The target, a response regulator from Psychrosphaera: MKKIKILLVDDEEFNFEMLALSLGERFELCYVSSGQKALQKTIVNKPDILLLDVCMPGIDGYDTCRLLKNTPETSQIPVIMLSGLEAETDKKEGFAAGCDDYVTKPFDMTELIEKIERYTVKKK

The starting antibody Fv: VH: QVQLVQSGAEVKKPGSSVKVSCKASGGRFNLPLISWVRQAPGQGLEWMGRIVLSNGNTNYAQKFQGRVTITADKSTSTAYMELSSLRSEDTAVYYCARITVTMVGRRTHADMRVWGQGTAVTVSS VL: DIQMTQSPSSLSASVGDRVTITCRASQSISSRLSWYQQKPGKAPKLLIYAASTLQSGVPSRFSGSGSGTDFTLTITSLQPEDFATYYCQQLNLSTATFGQGTKVEIK

Structure prediction before any mutation:
Amino acid sequence: MKKIKILLVDDEEFNFEMLALSLGERFELCYVSSGQKALQKTIVNKPDILLLDVCMPGIDGYDTCRLLKNTPETSQIPVIMLSGLEAETDKKEGFAAGCDDYVTKPFDMTELIEKIERYTVKKK
Amino acid sequence: QVQLVQSGAEVKKPGSSVKVSCKASGGRFNLPLISWVRQAPGQGLEWMGRIVLSNGNTNYAQKFQGRVTITADKSTSTAYMELSSLRSEDTAVYYCARITVTMVGRRTHADMRVWGQGTAVTVSS
Amino acid sequence: DIQMTQSPSSLSASVGDRVTITCRASQSISSRLSWYQQKPGKAPKLLIYAASTLQSGVPSRFSGSGSGTDFTLTITSLQPEDFATYYCQQLNLSTATFGQGTKVEIK
């Protein structure tokens, strides 16, 4: 079976390293440090799903999601937003930006993996 | 719901080796990182090392480098810790623990949330 | 390697007391610190992670604070079940380190 390819868009590289350790062999985790780099990386890597932190410096997660969803090459790729304690406001803005789902912080990797698999199992 | 069940108590002679098992059960989408921690009688907790169960990558505490080997069998969801050249100072309870990674705010954090019941190892002649 | 130093190593307290335990890291660990409770003959139990986030099922009388190098565990009204040994712990990608422990005993 091909690995599920995940692109993490998050401004903290240590988060990527920790997530990569915990996601295991079934997943291939790729990383960009900013929303500004996310579109090009998505086009090149063609991930099966994006994990997108809402709170990033510069272009935020909402603007990044809008860009991805308005670009034909990337618009069909599922986007899960990683949101903070103000989840209802974040959910409304995220769905308005076109995101497919949310995971509310704090979350562990079991919760995250369950969400990822909901949007990627059908592609096999 | 994840549980860690360890092998039973052991009595060993100095110079021999001990191999403790730690079987994970429950949980469906968990690819565990397993840590080993020991505690000598009346002493504090001492981290020995960890393994990434999915690929076998290990890290060991400097104190145990060269004497400890941590391995895993993915098909049985079981981790093993082997400590060689045993001394009386190695008398301790040996725990396995699953490292859980959690995202809190903008940072990931790791902690040992699920622990095995412990395995008593006595080293004496 | 990062060393974790707890203070005090032991203390005596009465039910109802406010108890404060400190933990100092030899270098900044941001907020990547956990607190554990251990009772004799039992495995440690996670109380607090990410310096201040309370684990599910842990009573609200427990709280954690700090970032960088200096961290504090507080029990605001000590209960009979809280007499135990407490450990701080950092974990990074390479290693984990526990403090030496703080034994909280009944007065």

The site spans helical residues, including Phe14, Asn15, Met18 and Met109, and loops carrying Asp11, Glu12, Leu23 to Arg26, and Lys105 to Asp108. Binder residues are marked VH or VL and numbered sequentially along each chain; unmarked residues are the target's. All structures and binding effects here are predicted, and none is measured. Each design is built on and compared with the reference, the best design so far.

## Design 1

Problem: The starting Fv cannot be placed reliably on the target. Does changing VH arginine 98 to lysine and VL arginine 32 to glutamate reduce predicted affinity?

Solution: No, it raises it greatly, and both edits enter the reference. VH Lys98 makes no stable contact and VL Glu32 only grazes Phe14, so the contacts do not explain the gain.

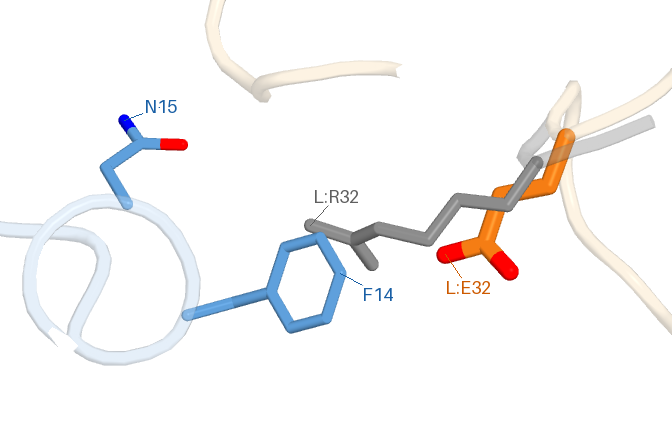
VL arginine 32 to glutamate near Phe14 and Asn15, with the old side chain gray, the new orange and target residues blue. In every panel, a dashed line is a polar contact in that particular model; the text follows the consensus of the predictions, so the two can differ.

## Design 2

Problem: In CDR-H1, VH Asn30 rests against Ile113, and VH Leu33 brushes Leu21 and Ser22. Would VH asparagine 30 to phenylalanine with VH leucine 33 to asparagine disrupt binding?

Solution: Yes, predicted binding is severely disrupted, and the reference stays. No reliable complex emerges. Added bulk or the loss of a hydrophobic side chain may unsettle the loop.

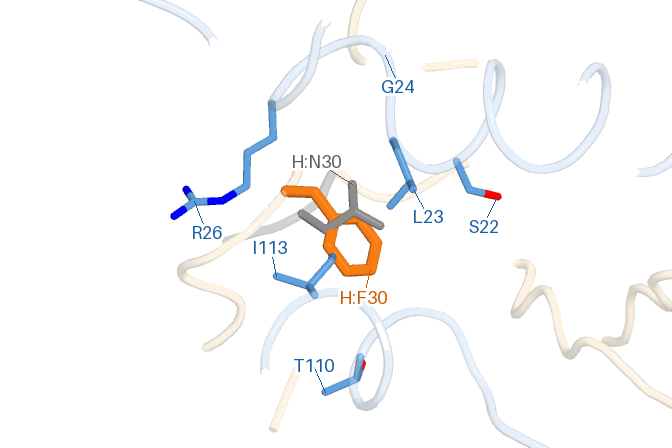
VH asparagine 30 to phenylalanine, with Ser22, Leu23, Gly24, Arg26, Thr110 and Ile113.

## Design 3

Problem: VL Glu32 grazes Phe14, while VL Leu93 lies against Phe14, Met18 and Leu21. Might VL glutamate 32 to tyrosine with VL leucine 93 to proline give poorer binding?

Solution: Yes, poorer binding is expected, and neither edit is kept. The tyrosine meets Phe14 and VH Val104 settles against Pro106, but the proline loses Leu21. It probably covers this hydrophobic patch less well.

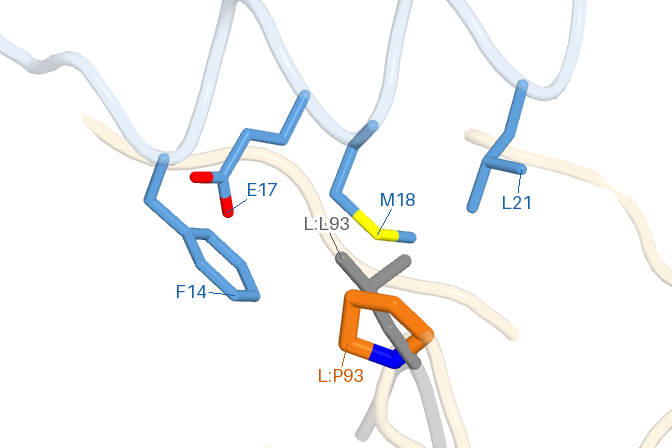
VL leucine 93 to proline, with Phe14, Glu17, Met18 and Leu21.

## Design 4

Problem: VH Thr108 touches Asn15 and Met18, and its backbone hydrogen-bonds to Asn15; VL Leu91 has no stable contact. Does changing VH threonine 108 to serine and VL leucine 91 to phenylalanine reduce affinity?

Solution: No, it raises predicted affinity, making this the reference. The serine keeps the backbone bond and Met18 contact and adds a second hydrogen bond to Asn15. A small hydroxyl side chain may fit well here, though the phenylalanine, without a stable target contact, could help indirectly.

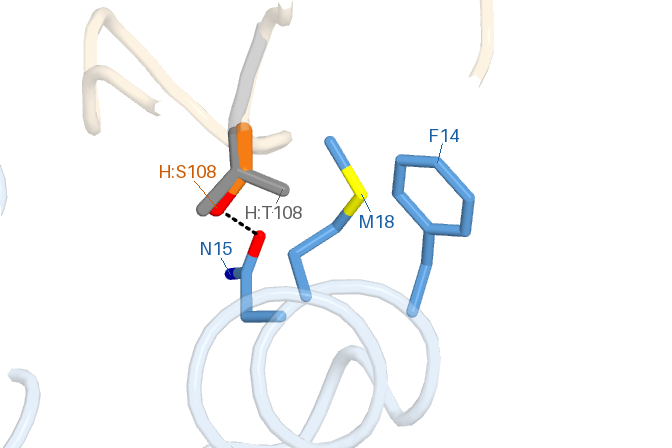
VH threonine 108 to serine, with Phe14, Asn15 and Met18.

## Design 5

Problem: In CDR-H3, VH Val104 skims Lys105 and Pro106, while VH Arg107 lies against Phe14 and forms a salt bridge with Glu12. Would VH valine 104 to tryptophan with VH arginine 107 to phenylalanine disrupt binding?

Solution: Yes, modelled binding suffers badly, and both edits are dropped. The Fv no longer docks convincingly. Phenylalanine cannot form the salt bridge, and tryptophan may crowd the loop.

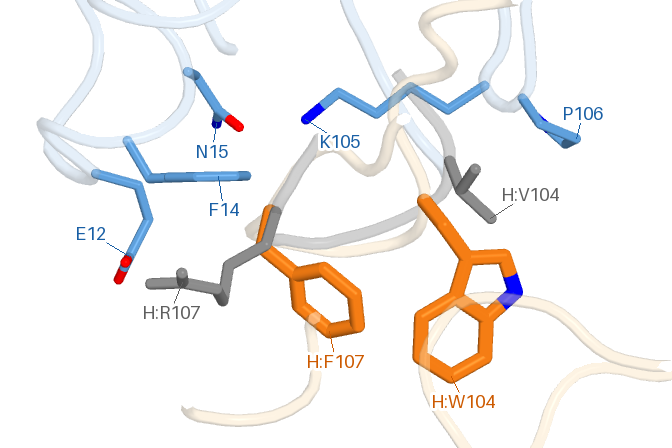
VH arginine 107 to phenylalanine and VH valine 104 to tryptophan, with Glu12, Phe14, Asn15, Lys105 and Pro106.

## Design 6

Problem: VH Ser54, in CDR-H2, brushes Leu23 and Glu25, and VH Val104 skims Lys105 and Pro106. Might VH serine 54 to aspartate with VH valine 104 to glycine weaken binding?

Solution: Yes, weaker binding is expected, so the reference holds. The aspartate meets Gly24 and hydrogen-bonds to the Glu25 backbone, the glycine keeps valine's light contacts, and packing grows elsewhere. However, VH Arg28 loses its salt bridge with Glu117, which may outweigh those gains.

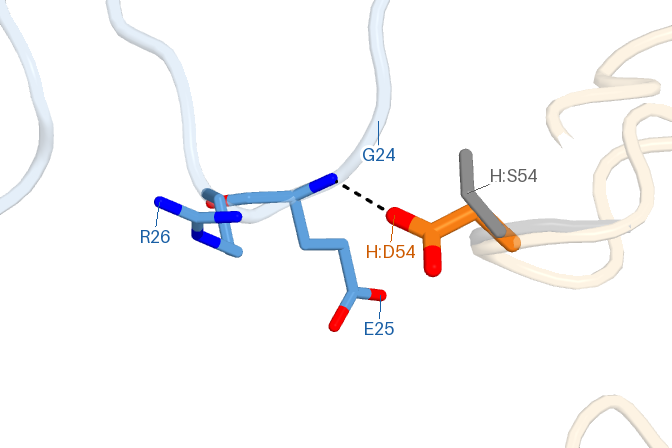
VH serine 54 to aspartate, with Gly24, Glu25 and Arg26, the old binder overlaid on the new pose.

## Design 7

Problem: VH Asn30 now hydrogen-bonds to the backbones of Ser22 and Gly24, and VH Ser108 to Asn15. Does changing VH asparagine 30 to threonine and VH serine 108 to isoleucine reduce affinity?

Solution: Yes, it reduces computed affinity, and neither edit stays. The threonine makes no lasting contact. The isoleucine reaches Leu19 but keeps only the backbone hydrogen bond to Asn15, while VH Val101 loses Met18 and VH Met103 loses Met109. Extra bulk seems a poor trade for the polar bonds.

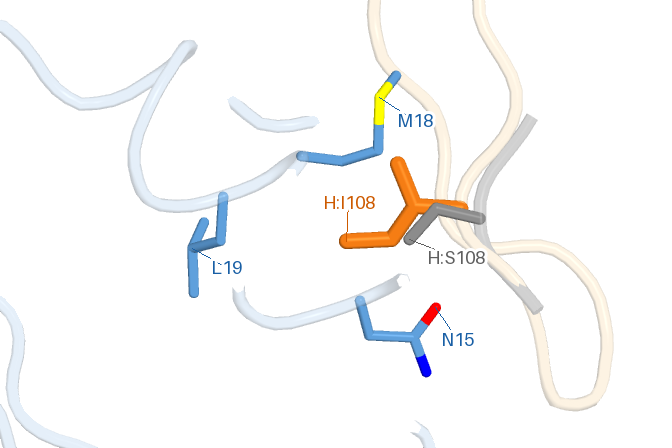
VH serine 108 to isoleucine, with Asn15, Met18 and Leu19.

## Design 8

Problem: VH Val101 nestles against Met18 and Met109, pairing backbones with the latter. VH Arg106 forms a salt bridge with Asp11. Would VH valine 101 to isoleucine with VH arginine 106 to glycine disrupt binding?

Solution: Yes, predicted binding weakens, and the reference stands. The isoleucine preserves valine's contacts. The glycine retains a backbone bond to Asn15 but loses the salt bridge, and VH Arg107 loses its packing against Glu12. Poorer engagement of this acidic loop is the likelier cause.

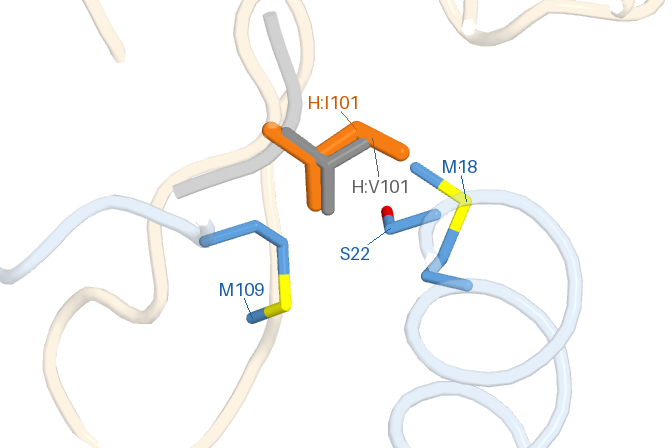
VH valine 101 to isoleucine, with Met18, Ser22 and Met109.

## Design 9

Problem: Framework residue VL Tyr49 grazes Pro106, and VL Leu93 rests on Met18. Might a variant with VL tyrosine 49 to arginine and VL leucine 93 to isoleucine bind more poorly?

Solution: Yes, much poorer binding is expected, and it is set aside. The arginine finds no stable partner, and the isoleucine trades Met18 for Phe14 and Glu17. These losses may matter more than the new polar bonds from VH Thr102 and VH Arg113 to Asp108.

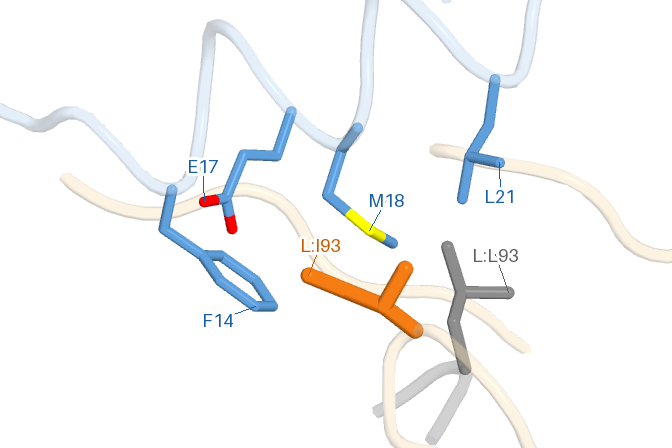
VL leucine 93 to isoleucine, with Phe14, Glu17, Met18 and Leu21.

## Design 10

Problem: VH Leu33 lightly touches Leu21 and Ser22, as VL Glu32 does Phe14. Does changing VH leucine 33 to aspartate and VL glutamate 32 to methionine reduce affinity?

Solution: Yes, predicted affinity falls sharply, and both edits are discarded. The methionine lies against Phe14, but the aspartate makes no lasting contact and VH Thr102 leaves Asp108. As in design 2, a polar replacement for VH Leu33 may remove support for the binding loops.

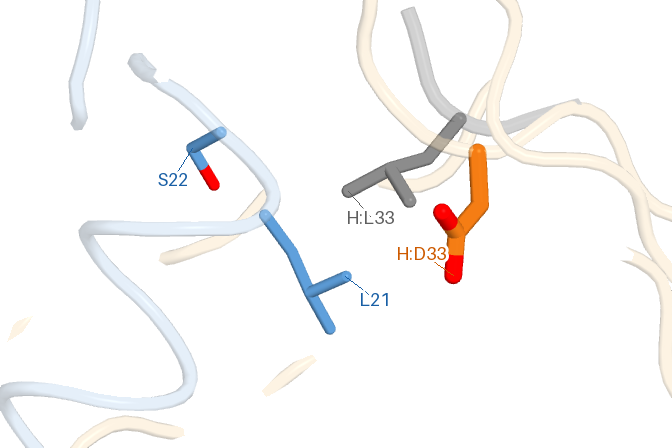
VH leucine 33 to aspartate, with Leu21 and Ser22.

## Design 11

Problem: VH Val101 contacts Met18 and Met109, and VH Ser108 contacts Asn15 and Met18. Would VH valine 101 to glycine with VH serine 108 to threonine disrupt binding?

Solution: Yes, computed binding is far weaker, leaving the reference unchanged. The threonine keeps both Asn15 bonds and adds Phe14 and Met109, but the glycine retains only its backbone bond. Despite some gains elsewhere, VH Met103 loses Met109 and VH Arg107 its salt bridge. A gap beside the two target methionines is a plausible cause.

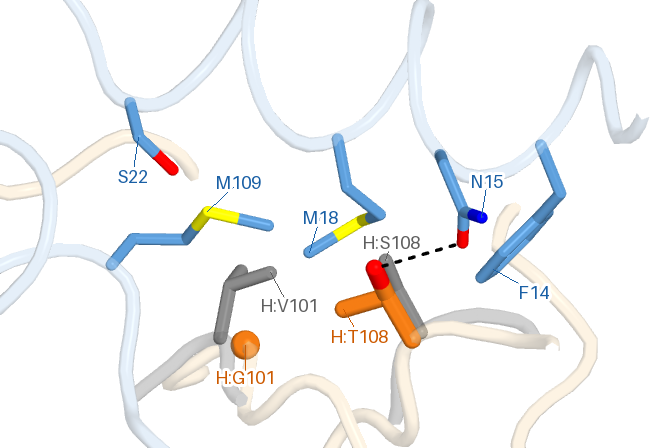
VH serine 108 to threonine and VH valine 101 to glycine, with Phe14, Asn15, Met18, Ser22 and Met109.

## Design 12

Problem: VH Arg107 engages Glu12 and Phe14, and VL Leu93 covers Met18. Might VH arginine 107 to tyrosine with VL leucine 93 to valine give poorer binding?

Solution: Yes, far poorer binding is expected, and neither edit is kept. The tyrosine touches Glu12 without a salt bridge, and the valine shifts to Phe14 and Glu17, like the similarly branched isoleucine in design 9. Both the lost charge pair and the altered shape may contribute.

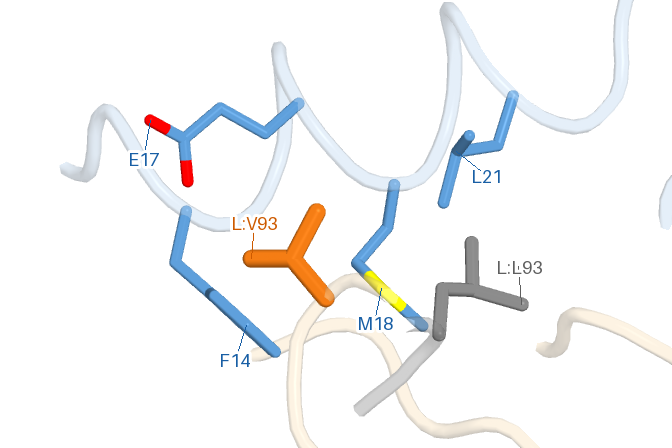
VL leucine 93 to valine, with Phe14, Glu17, Met18 and Leu21, the old binder overlaid on the new pose.

## Design 13

Problem: VH Asn30 bonds to the Ser22 and Gly24 backbones, while VL Ser31 has no stable contact. Does changing VH asparagine 30 to aspartate and VL serine 31 to asparagine reduce affinity?

Solution: No, it raises predicted affinity, and this becomes the reference. The aspartate gives up those bonds and just reaches Arg26, the new asparagine has no stable contact, and VH Thr102 moves from Asp108 to Pro106. Attraction to Arg26 may help, but the contacts offer no clear explanation.

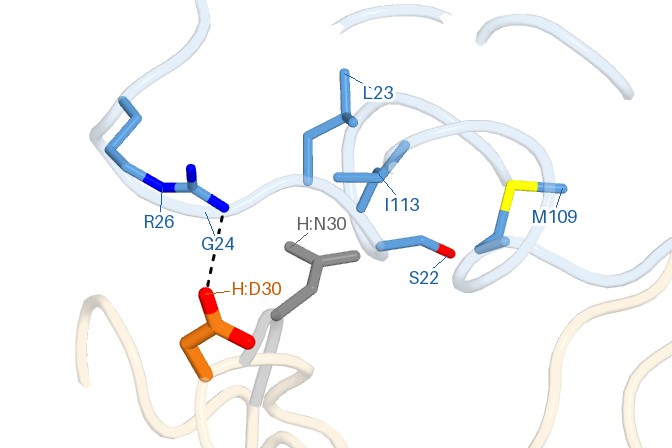
VH asparagine 30 to aspartate, with Ser22, Leu23, Gly24, Arg26, Met109 and Ile113.

## Design 14

Problem: VH Ala110 grazes Met18, and VL Asn92 brushes Phe14 and Met18. Would VH alanine 110 to methionine with VL asparagine 92 to threonine disrupt binding?

Solution: No, predicted binding looks about the same, and the reference is retained. The methionine presses against Met18, and VH Leu31 gains Ser22 and Leu23. The threonine loses contact and VH Asp30 approaches the like-charged Glu117, so gains and costs may cancel.

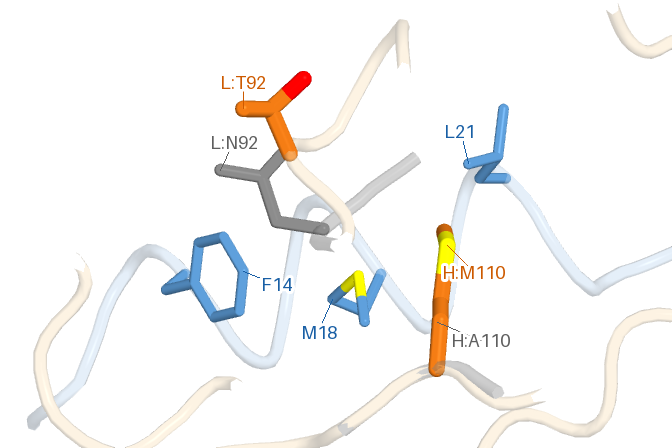
VH alanine 110 to methionine and VL asparagine 92 to threonine, with Phe14, Met18 and Leu21.

## What the predictions favor

The best overall is design 13: VH: QVQLVQSGAEVKKPGSSVKVSCKASGGRFDLPLISWVRQAPGQGLEWMGRIVLSNGNTNYAQKFQGRVTITADKSTSTAYMELSSLRSEDTAVYYCAKITVTMVGRRSHADMRVWGQGTAVTVSS VL: DIQMTQSPSSLSASVGDRVTITCRASQSISNELSWYQQKPGKAPKLLIYAASTLQSGVPSRFSGSGSGTDFTLTITSLQPEDFATYYCQQFNLSTATFGQGTKVEIK

It carries the edits of designs 1, 4 and 13 and is predicted to bind far better than the start, through a confidently modelled interface.

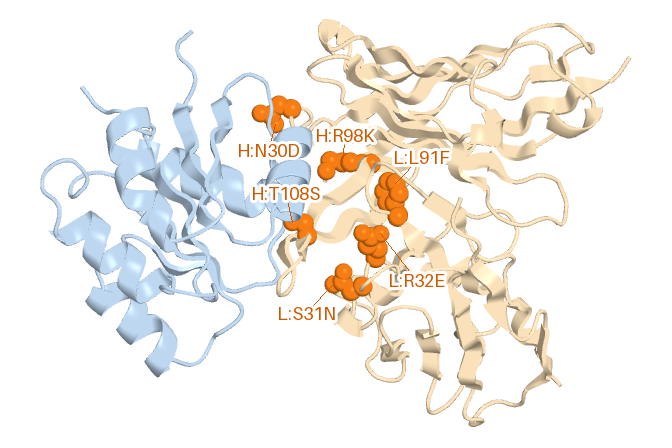
The final complex, with the target pale blue, the binder pale orange and side chains that differ from the start as orange spheres.

The predictions favor an interface centered on CDR-H3. Hydrophobic VH Val101 covers Met18 and Met109, VH Met103 reaches Leu82, Phe107 and Met109, and both pair with the target backbone. Positive VH Arg106 and VH Arg107 meet Asp11 and Glu12, while small, polar VH Ser108 bonds to Asn15. Around this core, VL Leu93 covers Met18 and Leu21, and VH Arg28 and VH Lys74 form salt bridges with Glu117 and Glu25. Acidic side chains at VH 30 and VL 32 accompany gains despite little contact.

Because the edits come in pairs, individual preferences remain inferences. The predictions argue against removing either interface arginine at VH 106 and 107, placing glycine at VH 101 or isoleucine at VH 108, making VH 33 polar, or replacing VL Leu93 with proline, isoleucine or valine.